# Fitting a minibinder to an acyl carrier protein homolog

The most distinctive residue of this site is the serine of a DSL motif, which in typical acyl carrier proteins bears the phosphopantetheine arm. Our target is a putative acyl carrier protein homolog from Mycoplasmatota.

Target sequence: MNVRDVILKELRKFSNKEISDDSNIKDLNIDSLDLLQLVVTLEKNMQISISDEELLSIKTVKDIINIINKKKN

Starting binder, 89 residues: SAEEAEAERKARALLDLFVKNTAEKIKKIKAKTLAEMRQKFGELFLEFIEEPEGKKLYKEVKADPKAQEAFLELFMEEAIRLYVALLNQ

Predicted complex (target, then binder):
């Protein structure tokens, strides 16, 4: 399962809305605590650490995908 | 304001109980970077909010957007404090 598919799978645990890469996290009914839980779960599952600056920069699903891809390279 | 004070109280209660009930595991965190500290601190927090006491306080904070923001600030500040403490060992 590729990085994008893993991220989408985790996002669906918090939102039943249609999700695309351009989706704004706020528009998915994902609040700040949900985002924290999502990020910590992704970090654990992928064995990476996301900086506070990266975490605070997340606005869209694509932002999450890009950050994770950078960490895995 | 009274609403802000209430939010701060809820946020502080959640963080304080988390740190208190998880103190032994927190002391064992090894981290080479602040990001790693925050990640491991976060993993312990996810475990804590699955317990009845943690879940109750978590729901109170989650229901109040101002409390959510206050908690996130406190959570991030505590991770920084823990990392700085680790560097000074």
């Amino acid at each position: 399962m590729n990085v994008r598919d893993v991220i989408l799978k985790e996002l669906r645990k918090f939102s039943n809305k249609e999700i695309s890469d351009d989706s704004n996290i706020k528009d998915l009914n994902i609040d700040s605590l949900d985002l924290l839980q999502l990020v910590v779960t992704l970090e654990k599952n992928m064995q990476i650490s996301i900086s506070d600056e990266e975490l605070l920069s997340i606005k869209t699903v694509k932002d999450i995908i890009n950050i994770i891809n950078k960490k895995k390279n | 304001s009274a609403e802000e004070a209430e939010a701060e109280r809820k946020a502080r209660a959640l963080l304080d109980l988390f740190v208190k009930n998880t103190a032994e595991k927190i002391k064992k965190i090894k981290a080479k970077t602040l990001a790693e500290m925050r990640q491991k601190f976060g993993e312990l927090f996810l475990e804590f909010i699955e317990e009845p006491e943690g879940k109750k306080l978590y729901k109170e904070v989650k229901a109040d957007p101002k409390a959510q923001e206050a908690f996130l600030e406190l959570f991030m500040e505590e991770a920084i404090r823990l990392y700085v403490a680790l560097l000074n060992q």

The target's serine is S32, and the site runs from neighbouring D31 along a helix to K44, then through a loop to D52, L55 and L56. The binder meets it with helices 2, 3 and 4. All structures and effects on binding here are a model's predictions, presumably sensible guesses but never measured.

Each mutant carries swaps in the binder and is compared with the incumbent, the best design so far. Swaps made together share the outcome, so explanations are inferences.

## 1. G42D/I49T

This pair is predicted to diminish binding sharply. The binder's D42 packs on target V40 but brings a negative charge close to target E43, and binder R38 loses its salt bridge to that glutamate and its hydrogen bond to the target's I50 backbone. Repulsion is a plausible cause. T49 gives up a marginal touch on target Q37.

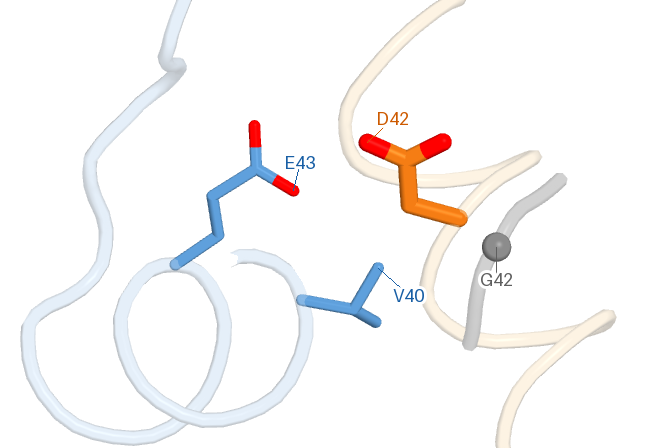
G42D beside target V40 and E43, with the old side chain gray, the new one orange and the target's residues blue. In every panel, a dashed line is a polar contact in that particular model; the text counts only contacts that most of the models share.

## 2. Q39N/L46H

Predicted affinity decreases greatly, and the model cannot place the binder with confidence. In the incumbent, Q39 lies against target E43 and L46 against target Q37 and V40. A polar histidine may be a poor cover for the greasy valine.

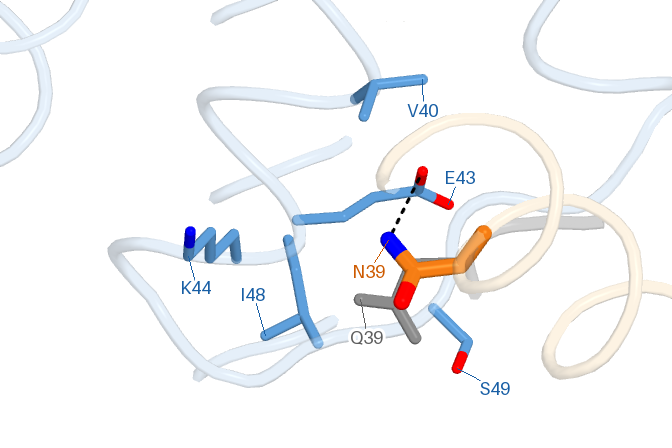
Q39N with target V40, E43, K44, I48 and S49.

## 3. A35G/Y58R

A large loss of binding is predicted. Glycine lacks the methyl group that rested on target S49. R58 still lies against target L33, but trades the tyrosine's hydrogen bond to target Q37 for a salt bridge with target D34. Binder K62 and Q68 both slip off L33, so the new ion pair may come at the expense of packing.

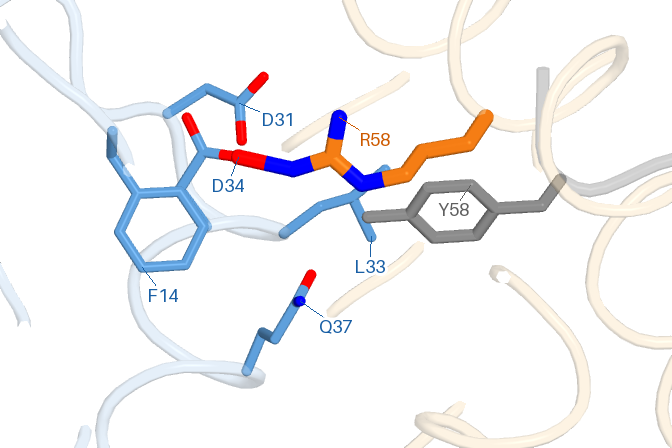
Y58R with target F14, D31, L33, D34 and Q37.

## 4. R38Q/K62R

Predicted affinity falls steeply, with no reliable docking. The binder's R38 had bridged target E43 and D52, while its K62 bridged target D31 and D34. Neutral glutamine cannot form salt bridges, and arginine keeps the lysine's charge in a different shape, so both acidic patches may be affected.

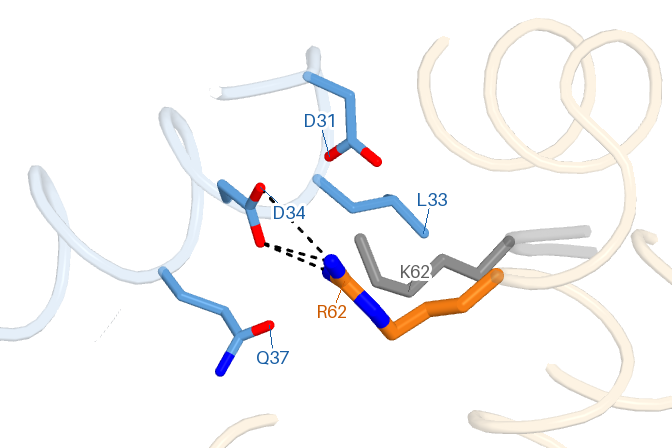
K62R with target D31, L33, D34 and Q37.

## 5. L34R/Q39I

These swaps are predicted to diminish binding considerably. R34 turns a faint contact with target D52 into a salt bridge, and I39 lies against target E43 as glutamine did. Across the interface, binder L72 loses target S32 and L33, which may outweigh the added bridge.

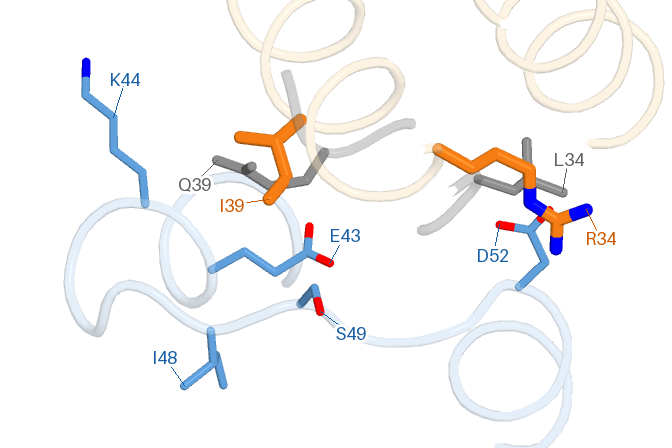
Q39I and L34R with target E43, K44, I48, S49 and D52.

## 6. I49L/F71W

The predicted decrease in affinity is large, and the binder's position becomes uncertain. Its I49 only grazed target Q37, whereas its F71 packed on target L33. A larger indole might crowd that leucine, though there is no dependable structure to show it.

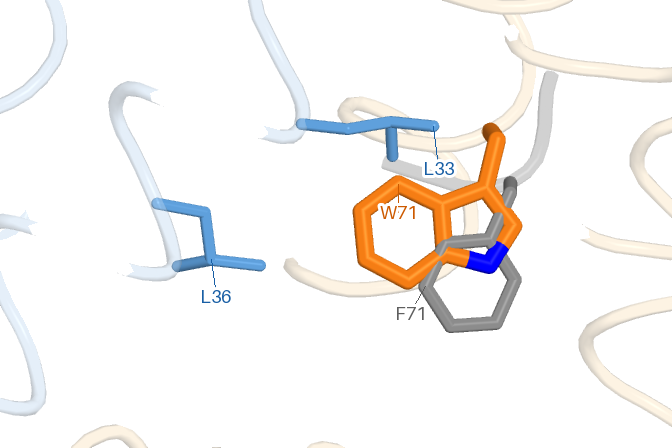
F71W with target L33 and L36.

## 7. Q39G/M76F

Predicted affinity increases. G39 only brushes target V40 and E43, where glutamine had pressed on E43. F76 keeps the methionine's contact with target L55 and also reaches target D52. Less bulk in helix 2 may ease the fit, and a rigid ring may cover the leucine better. This mutant becomes the incumbent, and both swaps carry forward.

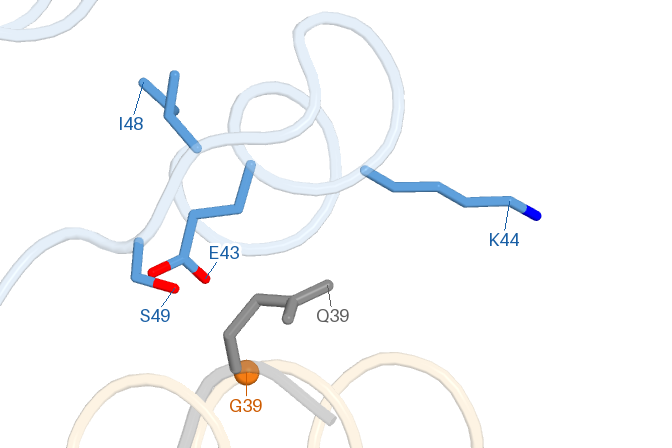
Q39G with target E43, K44, I48 and S49.

## 8. L34I/R38M

The pair is predicted to diminish binding greatly. Methionine is long like arginine but uncharged: the salt bridges to target E43 and D52 vanish, along with the hydrogen bond to the target's I50 backbone. M38 merely skims D52, and I34 loses the leucine's slight contact with it. The missing polar network is the likelier cause.

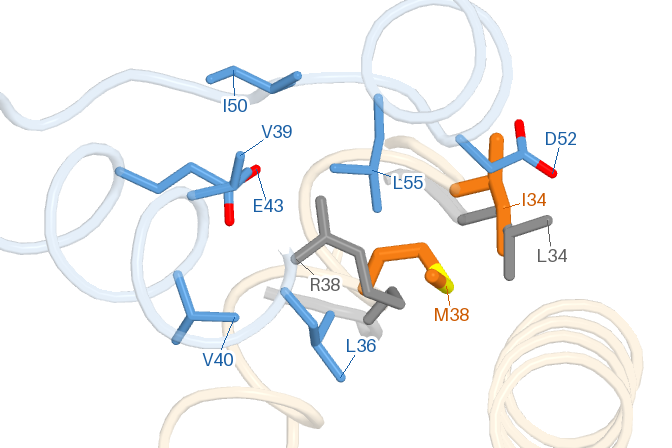
R38M and L34I with target L36, V39, V40, E43, I50, D52 and L55.

## 9. L46D/V61M

Predicted affinity drops heavily, and no trustworthy complex emerges. The binder's V61 had little contact with target L33, but its L46 covered target Q37 and V40. Burying an aspartate there would strip water from a charge, which is generally costly.

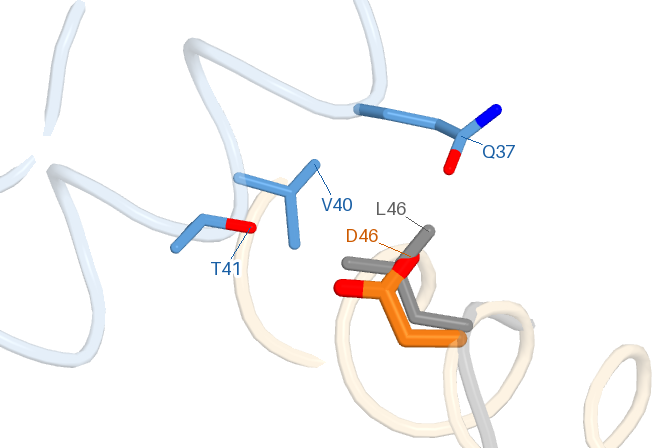
L46D, overlaid on the earlier design's pose, with target Q37, V40 and T41.

## 10. E36R/R38M

Here too, predicted affinity decreases markedly. R36 hardly reaches target S49, just like the glutamate before it, and M38 holds no lasting contact. An arginine two positions away does not take over the links from binder R38 to target E43, I50 and D52, suggesting that the charge must be precisely placed.

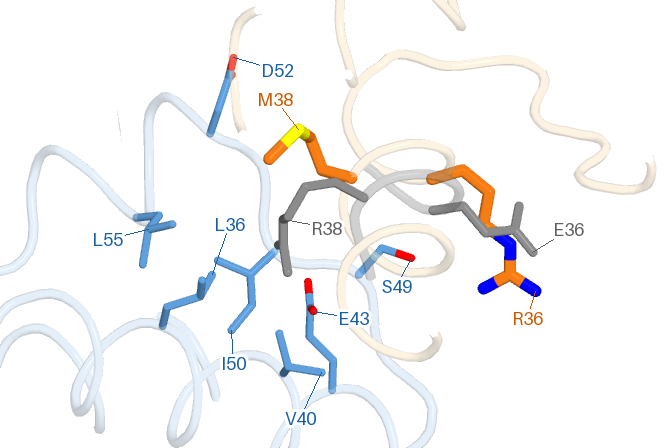
R38M and E36R with target L36, V40, E43, S49, I50, D52 and L55.

## 11. E43K/F71S

Binding is predicted to diminish severely, and the model finds no convincing arrangement. The binder's E43 lay against target V40 and K44, so lysine there could set two positive charges together. Serine also removes the binder ring that covered target L33.

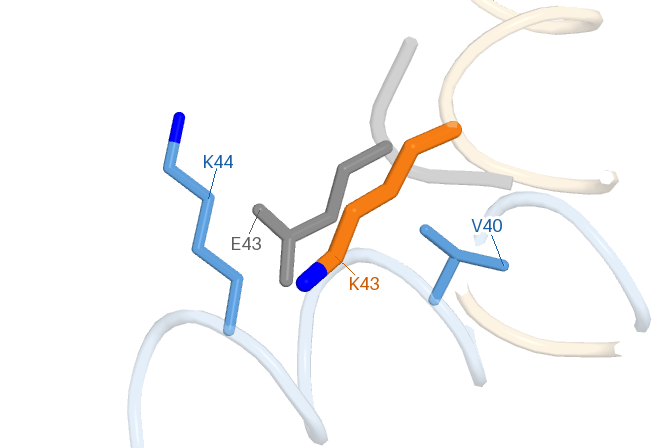
Binder E43K with target V40 and K44.

## 12. E36R/E43R

Reversing both charges brings a large decrease in predicted affinity. Binder R36 remains at the fringe of target S49. Binder R43 keeps the packing on target V40 and K44 and adds a hydrogen bond to the backbone of target E43. The contacts alone do not explain the loss, though repulsion from K44 may contribute.

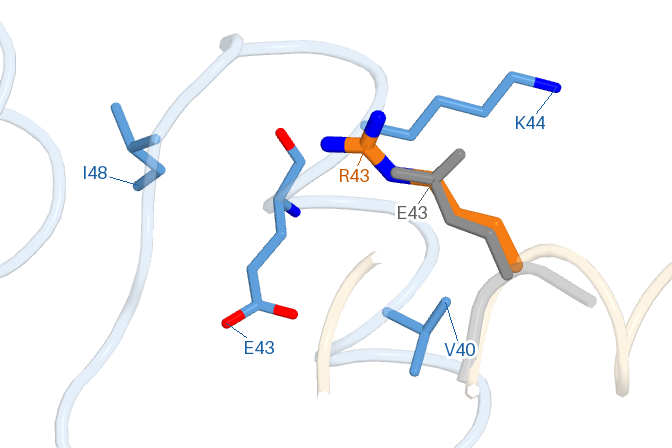
Binder E43R with target V40, E43, K44 and I48.

## 13. L46A/Y58W

Predicted affinity is much decreased, and the binding mode is unresolved. Alanine is probably too short to cover target Q37 and V40 as leucine did. Tryptophan replaces a tyrosine that packed on target L33 and hydrogen-bonded to Q37.

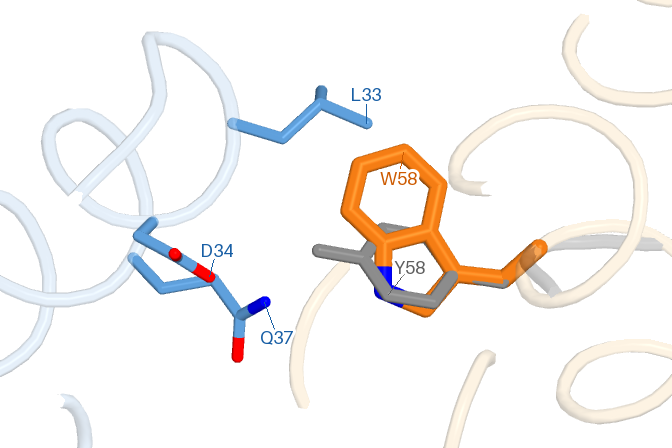
Y58W, overlaid on the earlier design's pose, with target L33, D34 and Q37.

## 14. Y58W/V61L

This combination is predicted to diminish binding substantially. W58 packs on target L33 and Q37 without the tyrosine's hydrogen bond, and L61 meets L33 more fully than valine did. Binder K62 and F71, however, lose L33, so the larger side chains may be displacing their neighbours. A new salt bridge from binder E43 to target K44 does not compensate.

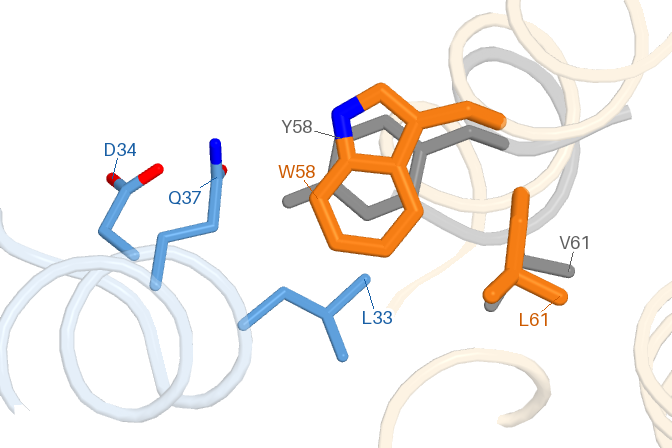
Y58W and V61L with target L33, D34 and Q37.

## 15. G39A/F45W

The swaps are predicted to boost binding. A39 packs on target E43 and S49, and alanine also favors a helix more than glycine does. W45 reaches target L36, where the incumbent's phenylalanine had no consistent contact.

Binder L46 gains target T41, binder I49 settles on target Q37, and binder Q68 bonds to the target's S32 backbone. Some contacts go, including the hydrogen bond from binder Y58 to Q37, but better filling along helix 2 seems to outweigh them. This is the new incumbent.

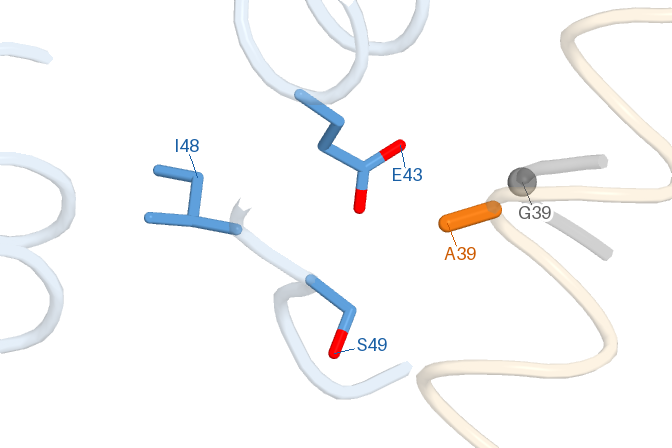
G39A with target E43, I48 and S49.

## 16. D64N/F76G

Predicted affinity decreases by a wide margin. Binder position 64, in a loop, makes no lasting contact as either residue. G76 abandons target L55 and may also loosen helix 4, making it the stronger suspect.

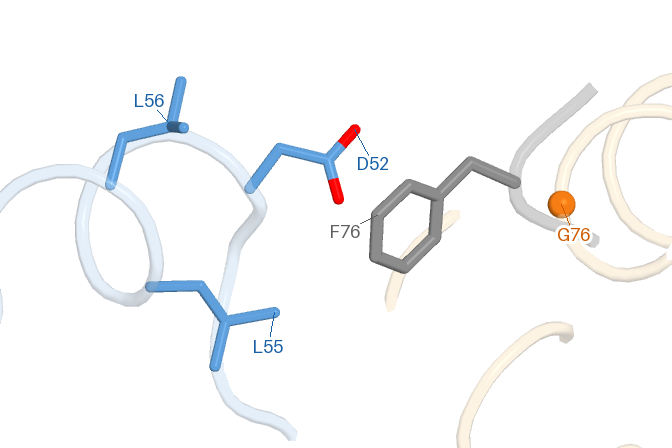
F76G with target D52, L55 and L56.

## 17. E43R/F71H

A steep decline in binding is predicted, with the binder's placement in doubt. Arginine would put a positive charge by target K44, where the binder's glutamate sat. Histidine keeps a ring at binder position 71, but a smaller, more polar one that probably suits target L33 less well.

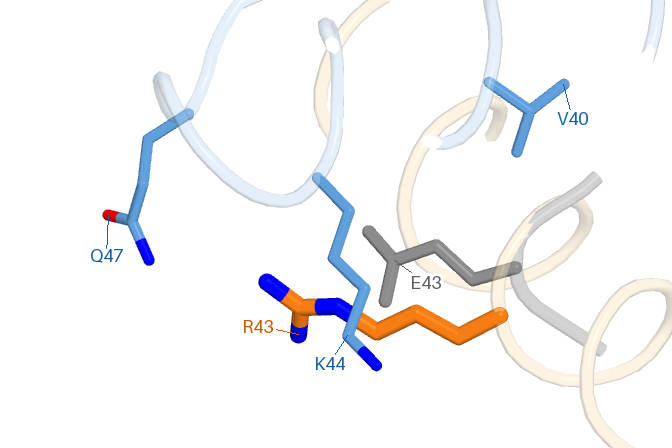
Binder E43R, overlaid on the earlier design's pose, with target V40, K44 and Q47.

## 18. R38Y/E43Q

These swaps are predicted to diminish binding strongly. Y38 packs on target D52 and hydrogen-bonds to it, but loses both salt bridges and the bond to the target's I50 backbone. Binder Q43 still rests on target K44, now without an opposite charge. Neutral contacts appear to be poor substitutes here.

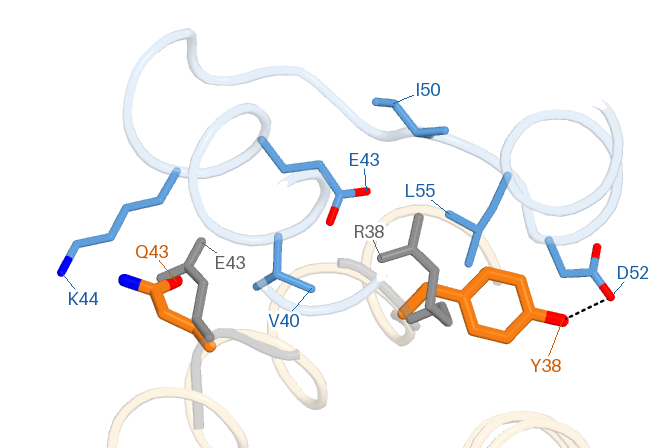
R38Y and binder E43Q with target V40, E43, K44, I50, D52 and L55.

## The final design and what the target wants

The best design overall is mutant 15, which differs from the start by Q39A/F45W/M76F. Its interface is modelled with confidence, and its predicted affinity is greatly increased over the start.

Final sequence: SAEEAEAERKARALLDLFVKNTAEKIKKIKAKTLAEMRAKFGELWLEFIEEPEGKKLYKEVKADPKAQEAFLELFFEEAIRLYVALLNQ

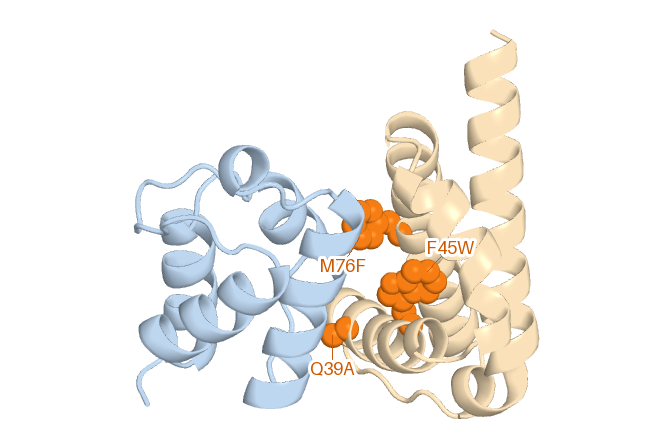
The whole final complex, with the target pale blue, the binder pale orange and the side chains that differ from the start as orange spheres.

The predictions favor a hydrophobic core held between positive anchors. The binder's R38 bridges target E43 and D52 and bonds to the target's I50 backbone, while its K62 pairs with target D31 and D34. Nearby, binder Q68 hydrogen-bonds to the DSL motif.

Between the anchors, target L33 is covered by binder Y58 and F71, target L36 by binder W45, L72 and F75, and target V40 by binder L46. The predictions also favor a large nonpolar residue at binder position 76 against target L55, small residues at binder positions 35 and 39 by target S49, and a binder glutamate facing target K44.

They disfavor neutral replacements for binder R38, an acid close to target E43, a base facing target K44, small or polar residues at binder positions 46 and 71, and extra bulk around target L33. Since every swap had a partner, these preferences are patterns across mutants, and no single swap's contribution is established.